The surface at issue here was one face of a small bacterial protein: a helix lined with small and nonpolar side chains, a neighboring strand rich in acidic ones, and the loops beside them. The binder was an antibody Fv that laid its heavy chain over the helix and strand and its light chain over the helix's near end and a loop. The target was the PTS ascorbate transporter subunit IIB from Nocardiopsis gilva, part of a bacterial system that couples ascorbate uptake to phosphate transfer. All the structures and binding predictions discussed here were computed, not measured in a laboratory.

Target sequence: MKILAVCGMGIGTSVILTTNISKAAHDLGLDAEIEVADIWTADGAAADADVVMTSGELAAELGDVGVPVAVIDDFLDADEVRARLAAAIGH

Starting antibody, heavy chain then light chain: VH: EVQLQQSGPELVQPGASVKISCKTSGYNVTGLYTHWVKQSHGKSLEWIGGIIPSNGKASYKQSFKDKATLTVDKSSSTAYMELNSLTSEDSAVYYCATNIFAYWGQGTLVTVSA VL: DILLTQSPAILSVSPGERVSFSCRASQSVQKLLHWFQQRINGSPRLLIEYASRLASGIPSRFSGSGSGTDFTLTINSVESEDIADYYCQQIFGDEFTFGSGTKLEIK

Co-folded model of the target and the binder:
Amino acid sequence: MKILAVCGMGIGTSVILTTNISKAAHDLGLDAEIEVADIWTADGAAADADVVMTSGELAAELGDVGVPVAVIDDFLDADEVRARLAAAIGH
Amino acid sequence: EVQLQQSGPELVQPGASVKISCKTSGYNVTGLYTHWVKQSHGKSLEWIGGIIPSNGKASYKQSFKDKATLTVDKSSSTAYMELNSLTSEDSAVYYCATNIFAYWGQGTLVTVSA
Amino acid sequence: DILLTQSPAILSVSPGERVSFSCRASQSVQKLLHWFQQRINGSPRLLIEYASRLASGIPSRFSGSGSGTDFTLTINSVESEDIADYYCQQIFGDEFTFGSGTKLEIK
Repeated sequence: MKILAVCGMGIGTSVILTTNISKAAHDLGLDAEIEVADIWTADGAAADADVVMTSGELAAELGDVGVPVAVIDDFLDADEVRARLAAAIGH
Repeated sequence: EVQLQQSGPELVQPGASVKISCKTSGYNVTGLYTHWVKQSHGKSLEWIGGIIPSNGKASYKQSFKDKATLTVDKSSSTAYMELNSLTSEDSAVYYCATNIFAYWGQGTLVTVSA
Repeated sequence: DILLTQSPAILSVSPGERVSFSCRASQSVQKLLHWFQQRINGSPRLLIEYASRLASGIPSRFSGSGSGTDFTLTINSVESEDIADYYCQQIFGDEFTFGSGTKLEIK
């Protein structure tokens, strides 16, 4: 499956979020490919994604992208990231 | 187990370019950043930049933006760093590292001869 | 640029002693600070992630504390294999930076 991480402009948030998405996918037994987009490229990238994972602020900016959106309050919280991914994909 | 295997040492002349490779194995999850770090003899570590295979997008420390070019071959799980216009100040050990720097390559010594 | 200042430059201790390493950031990095060990001729090794979380495979004699601008790495009882350079790193900013390092020597 393809998971799209939508992050702010800095690499630091992308590194943190992708690390915790990778851990979550592994823990859930998913064969996942992780992609990263910023707000400017997210609509195009979301077309090929199975789930979008992002912050509440960016989720509001994205609007309806046609796939499930998991909103993460704390990118550092690996348990939250796993729970939100599982909920978004129907686990 | 995650392993990063870097290409061997380089002895090069001033003004030349060099391209260093970093092959990752033991990755069961795609799309993680590969970072590059410089360590000059007797000095601290300097982050050069990072690249993610999913879109090939690289981020650079401003001071390395005109010195280094990061690329990635997703099909071979190999990241590359090219250093251009080499001077003696570029002589260093260069490391690759994973996403949150949990795993590091063995380092590649680049020596720019006078 | 977020500057990380490590002090002291050199720590010299006897085996079994408790030792602490200081890292101070020029602005808050929250908890987004890592600690690394580098033995002579070795690659950096992640010890502590996110200021206080012990990295996988690292002995429990290592610990980290702090938040914001002031961070501490502690070795509860130093062993001879701990002879190394120690670096802090922040991943808060748009550019990652490392401290200048502290060398640990065993008397």

Residues were numbered straight along each chain, not by an antibody scheme. On the target, the helix ran through Ile11, Val15, Thr18, Thr19, Ser22 and His26, and the acidic strand held Glu33 and Glu35. Each candidate was built on the best design so far and compared with it.

The first candidate carried one substitution in the third loop of the light chain, Phe96 to Ser. It was expected to hurt badly, so the starting design stayed in place. The phenylalanine had lain against the target's Ile11, Gly12 and Val15. With serine there, the model no longer placed the complex with confidence, so no new contacts could be read. A likely reason is that a small polar side chain could not replace a large aromatic one over this largely nonpolar patch.

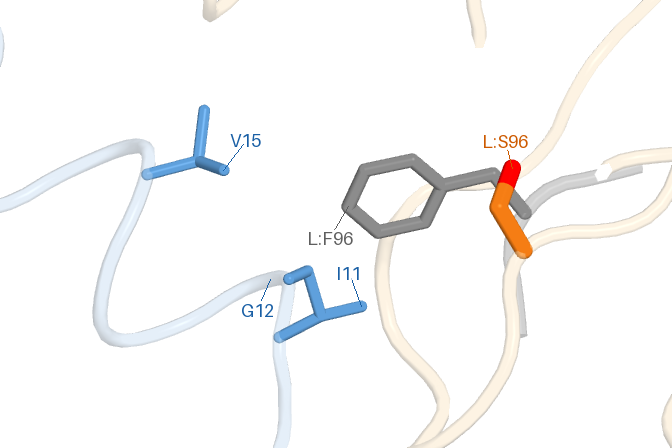
Light-chain Phe96 to Ser, with the old side chain in gray, the new one in orange and target residues Ile11, Gly12 and Val15 in blue. Only one of the repeated predictions is pictured each time, with dashes for its possible hydrogen bonds; the description keeps to bonds found in a majority of the models.

The next candidate paired two heavy-chain substitutions, Thr30 to Ser in the first loop and Lys57 to Val at the end of the second. Together they were expected to help, and the pair was carried forward. Thr30 had only skimmed the target strand near Ala32, Glu33 and Ile34, whereas the Ser30 side chain hydrogen-bonded to the backbone of Ile34. Residue 57 had no steady contact with the target before or after. Elsewhere, heavy-chain Ile100 gained packing on Val15, while Ser54 lost its packing on Glu35. The new hydrogen bond may have contributed, but the two substitutions were never separated, so neither can claim the gain.

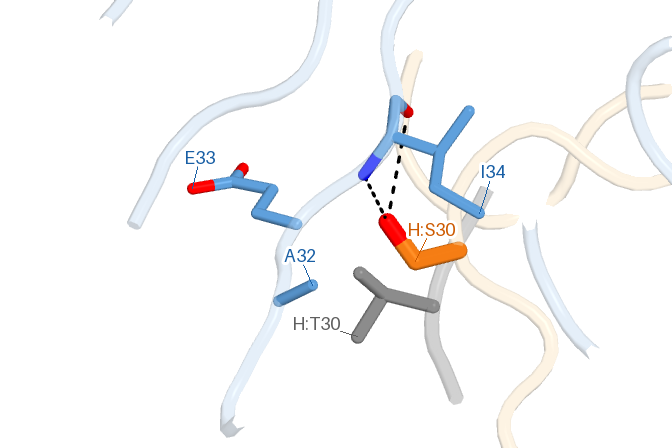
Heavy-chain Thr30 to Ser, beside target residues Ala32, Glu33 and Ile34.

Then came the third heavy-chain loop, with Asn99 to Leu. This substitution was expected to help, and it joined the best design so far. On paper that was a surprise, because Asn99 had made hydrogen bonds to Thr18, Thr19 and the backbone of Val15, and all of them went. Leu99 packed on the target's Lys23 instead, and heavy-chain Tyr27 picked up packing on Ser22 and His26. One plausible reading is that nonpolar leucine paid less than asparagine for giving up water on binding.

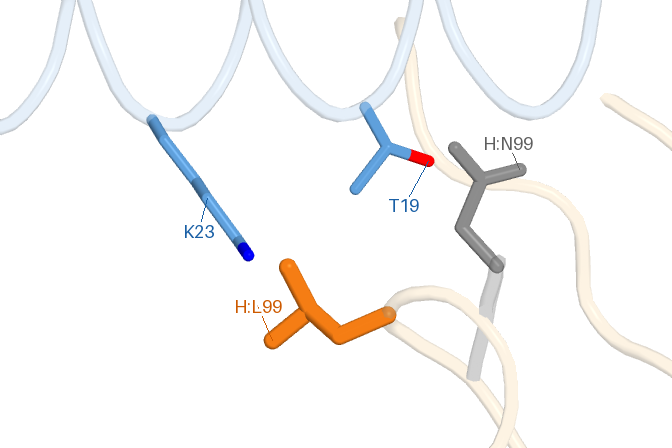
Heavy-chain Asn99 to Leu, with target residues Thr19 and Lys23.

Its neighbor followed: heavy-chain Ile100 to Leu. This, too, was expected to help, and leucine was kept. Ile100 had packed on Val15, Ile16 and Thr19; Leu100 held on to Val15 and Thr19 but let go of Ile16. Elsewhere, the side chain of heavy-chain Ser54 gained a hydrogen bond to the backbone of Val36, while light-chain Phe96 lost its packing on Val15. Isoleucine and leucine are both nonpolar and differ mainly in shape, and the contacts do not clearly show why leucine came out ahead.

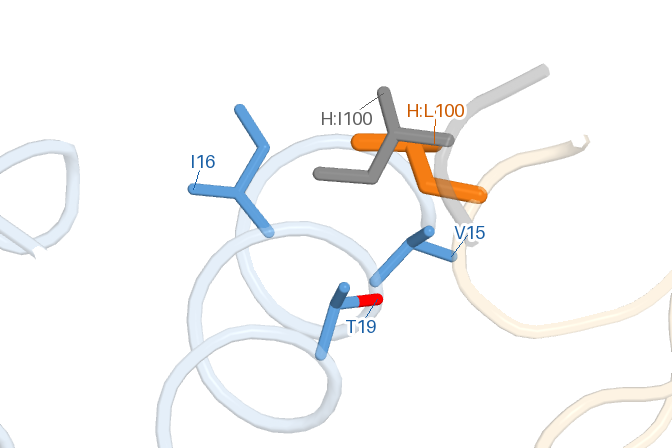
Heavy-chain Ile100 to Leu, with target residues Val15, Ile16 and Thr19.

Attention moved to the second heavy-chain loop and Ser54 to Asp. The substitution was expected to hurt badly, and serine stayed. Ser54 had packed on Glu35 and hydrogen-bonded to the backbone of Val36. Asp54 still touched Glu35, but now set one negative charge close to another, and the bond to Val36 was gone. Repulsion between like charges is the probable cause.

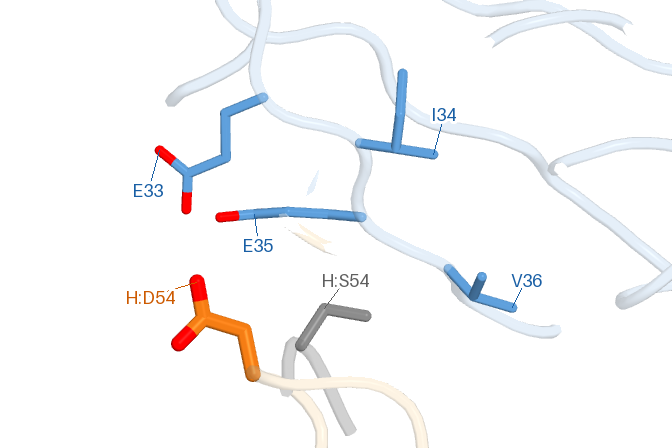
Heavy-chain Ser54 to Asp, with target residues Glu33, Ile34, Glu35 and Val36.

The same position was then stripped back, Ser54 to Gly. This was expected to hurt, though less severely than aspartate, and it was not kept. The packing on Glu35 and the hydrogen bond to Val36 both disappeared, leaving only a glancing approach to the strand. Nearby, Ile52 gained packing on Ile34, but Tyr33 lost its contacts with Ser14. Glycine has no side chain to hydrogen-bond with, which probably accounts for at least part of the loss.

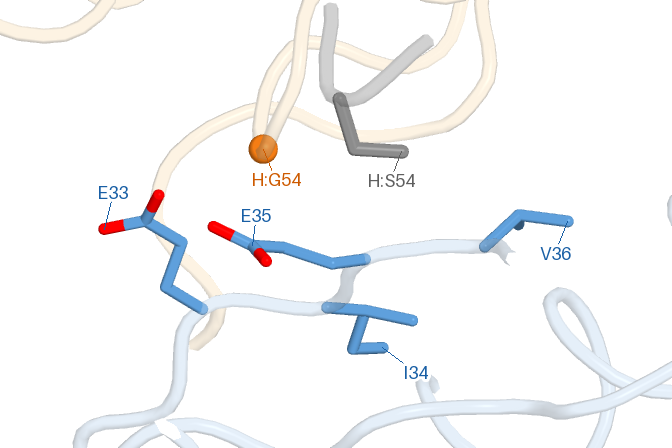
Heavy-chain Ser54 to Gly, with target residues Glu33, Ile34, Glu35 and Val36.

Back in the first heavy-chain loop, a candidate tested Gly31 to Lys. It was expected to hurt badly, and glycine remained. The contacts alone would have suggested otherwise: Gly31 had only brushed Ile34, while Lys31 formed a salt bridge with Glu33 and packed on it. The one recorded loss was Tyr33's packing on Ser14. Perhaps a long side chain was simply too bulky where glycine had sat, but the contacts do not settle it.

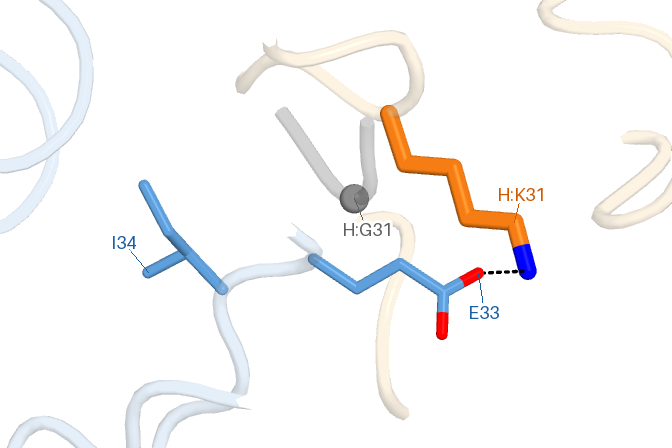
Heavy-chain Gly31 to Lys, with target residues Glu33 and Ile34.

Another substitution in that loop was Tyr27 to Leu. It was expected to hurt, and tyrosine stayed. In the best design so far, Tyr27 packed on the target's His26; Leu27 had no steady contact with the target at all. Leucine is nonpolar but lacks an aromatic ring, which may be what suited the histidine.

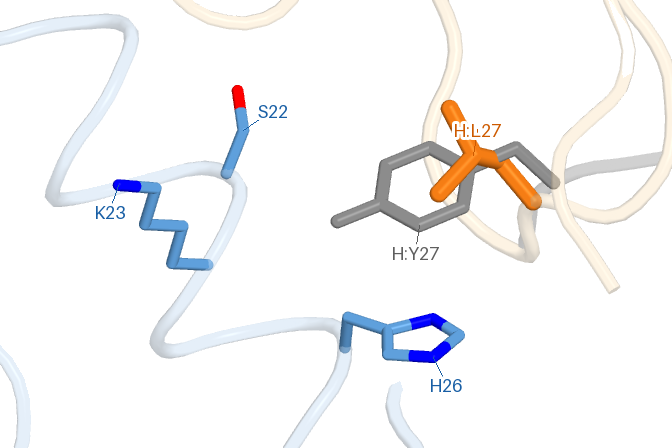
Heavy-chain Tyr27 to Leu, with target residues Ser22, Lys23 and His26.

The following candidate combined Asn28 to Ser in the first heavy-chain loop with Leu100 to Tyr in the third. The pair was expected to hurt badly and was set aside. Ser28 kept the hydrogen bonds to His26 and to the backbone of Leu30, but lost packing on His26 and a backbone-to-backbone bond with Ala32. Tyr100 kept Val15 and Thr19 and even added Ile16. The contacts did not explain so large a drop, and this candidate alone could not say which substitution was to blame.

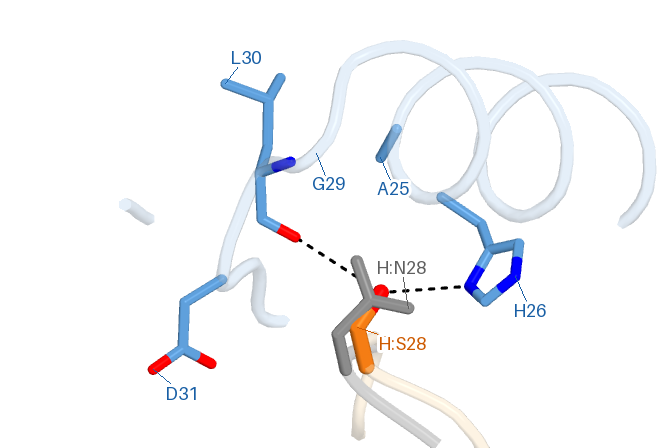
Heavy-chain Asn28 to Ser, with target residues Ala25, His26, Gly29, Leu30 and Asp31.

A different pair sat in the second heavy-chain loop, Ile52 to Leu with Ser54 to Gly. It was expected to hurt, and neither was kept. Leu52 traded packing on Thr18 for packing on Glu35 and Val36, while Gly54 again gave up serine's contacts. Asn55 partly stepped in, packing on Glu35 and hydrogen-bonding to the backbone of Val36, yet Tyr33 lost its contacts with Ser14. Since Ser54 to Gly had already looked harmful alone, the leucine's share could not be read from this pair.

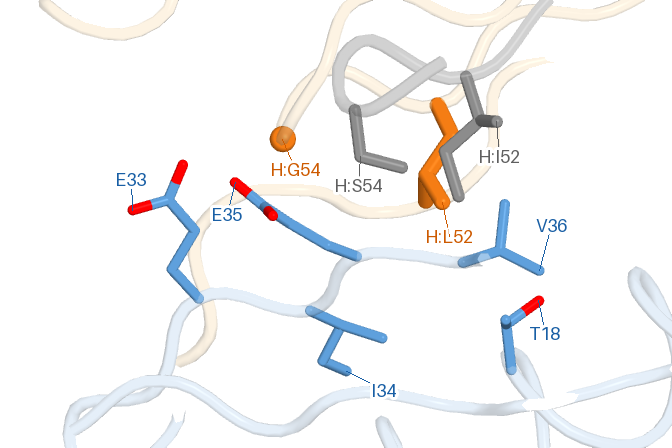
Heavy-chain Ile52 to Leu and Ser54 to Gly, with target residues Thr18, Glu33, Ile34, Glu35 and Val36.

Asn28 to Ser was then tried by itself. It was expected to make little difference, and asparagine stayed. The contacts changed just as they had in the earlier pair: the bonds to His26 and Leu30 survived, and the packing and the Ala32 bond did not. The surviving polar contacts may have been enough. This also shifted suspicion for that pair's poor showing onto Tyr100, whose bulk may have suited the site less well than leucine.

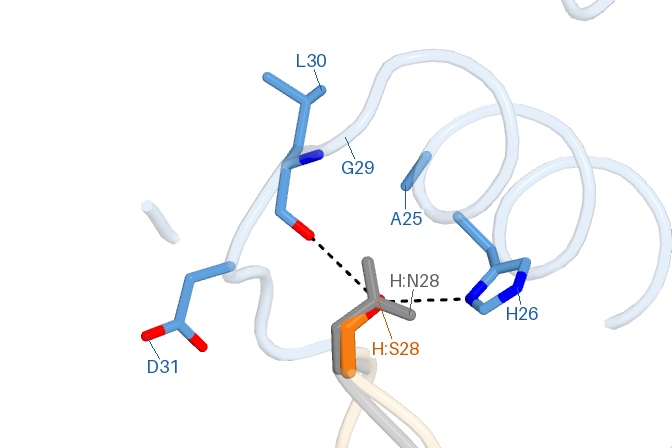
Heavy-chain Asn28 to Ser alone, with target residues Ala25, His26, Gly29, Leu30 and Asp31.

Serine at heavy-chain position 28 returned with a light-chain partner, Lys31 to Ile in the first loop. Again little change was expected, and neither was adopted. Ser28 behaved as before. Lys31 had no steady contact with the target, while Ile31 packed on Leu76, one nonpolar side chain against another. Why that new contact brought no visible benefit, the model does not show.

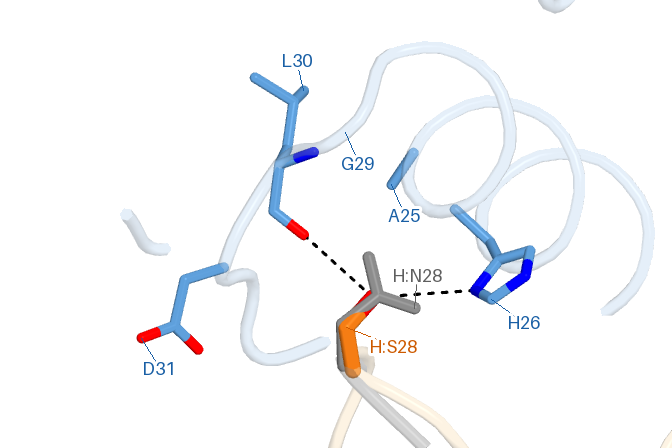
Heavy-chain Asn28 to Ser, from the candidate that also carried light-chain Lys31 to Ile, with target residues Ala25, His26, Gly29, Leu30 and Asp31.

Next, Ser30 of the first heavy-chain loop was changed to Arg. The outcome was expected to be about even, so serine stayed. Arg30 kept the backbone bonds with Ala32 and Ile34, formed a salt bridge with the target's Asp31 and packed on Glu33. Against that, light-chain Phe96 lost its packing on Ile11. The new charge pairing may have been offset by the cost of taking arginine out of water.

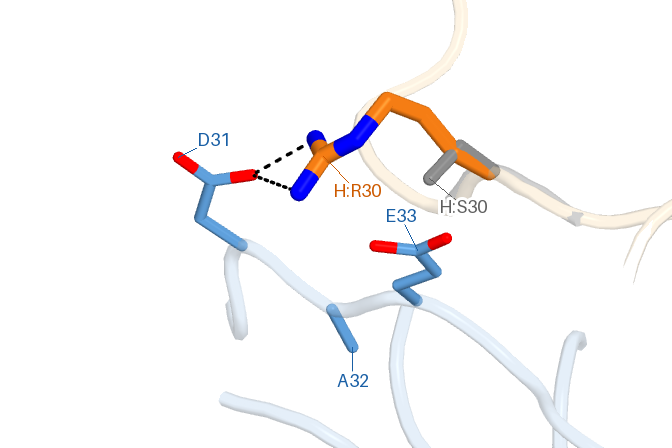
Heavy-chain Ser30 to Arg, with target residues Asp31, Ala32 and Glu33.

Position 27 of the heavy chain came up again, this time as Tyr27 to Phe. It was expected to perform about the same, and tyrosine was retained. Phe27 still packed on His26 and added Ser22. Since phenylalanine is tyrosine without the hydroxyl, the ring appeared to matter here and the hydroxyl did not, which fits the poorer result for leucine.

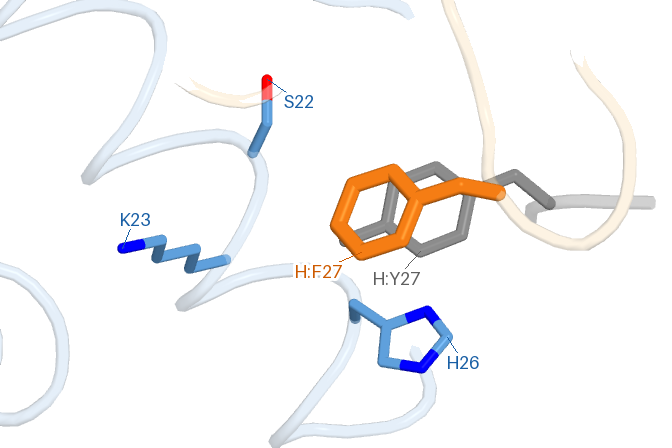
Heavy-chain Tyr27 to Phe, with target residues Ser22, Lys23 and His26.

A further candidate joined Tyr33 to Trp in the first heavy-chain loop with Ile52 to Leu in the second. The pair was expected to hurt and was not adopted. Trp33 kept its packing on Ile11 and Val15 and its hydrogen bond to Ser14, but no longer packed on Ser14. Leu52 swapped Thr18 for Val36, and Ser54 lost its bond to the Val36 backbone. The larger tryptophan may have crowded the site, but neither substitution was tested alone.

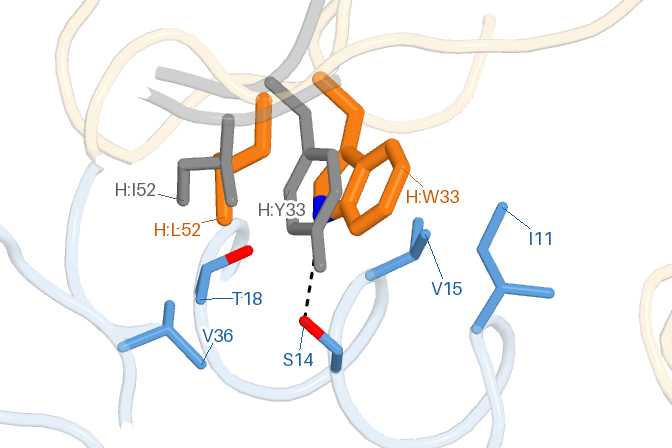
Heavy-chain Tyr33 to Trp and Ile52 to Leu, with target residues Ile11, Ser14, Val15, Thr18 and Val36.

That left the best design as the one reached with Ile100 to Leu. It carried four heavy-chain substitutions, Thr30 to Ser, Lys57 to Val, Asn99 to Leu and Ile100 to Leu, and was expected to bind far better than the starting antibody.

Final antibody, heavy chain then light chain: VH: EVQLQQSGPELVQPGASVKISCKTSGYNVSGLYTHWVKQSHGKSLEWIGGIIPSNGVASYKQSFKDKATLTVDKSSSTAYMELNSLTSEDSAVYYCATLLFAYWGQGTLVTVSA VL: DILLTQSPAILSVSPGERVSFSCRASQSVQKLLHWFQQRINGSPRLLIEYASRLASGIPSRFSGSGSGTDFTLTINSVESEDIADYYCQQIFGDEFTFGSGTKLEIK

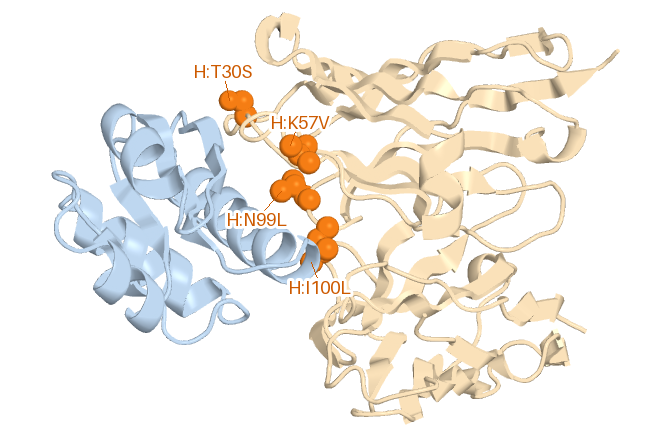
The whole final complex, target in pale blue and binder in pale orange, with the side chains that differ from the start shown as orange spheres.

What, then, did this target seem to want? Over the helix, the predictions favored nonpolar side chains: an aromatic ring at light-chain 96 against Ile11 and Gly12, and leucine at heavy-chain 99 and 100, the latter on Val15 and Thr19. Serine at light-chain 96 looked ruinous, and tyrosine at heavy-chain 100 looked poor in the one pair that carried it. Near His26, heavy-chain 27 called for an aromatic ring, with or without a hydroxyl, while position 28 tolerated either asparagine or serine.

Along the acidic strand, the predictions favored a small, uncharged side chain able to hydrogen-bond at heavy-chain 54; a negative charge there was the thing to avoid. Positive charge was no sure remedy: arginine at position 30 gained nothing, and lysine at position 31 was expected to do real harm, so glycine was best left alone. Heavy-chain Lys74, which paired with Glu33 and Glu35, was never varied. The predictions favored keeping Tyr33 and Ile52, though their replacements were tested only in combination. Whether any of these antibodies truly binds remains unknown until someone measures it.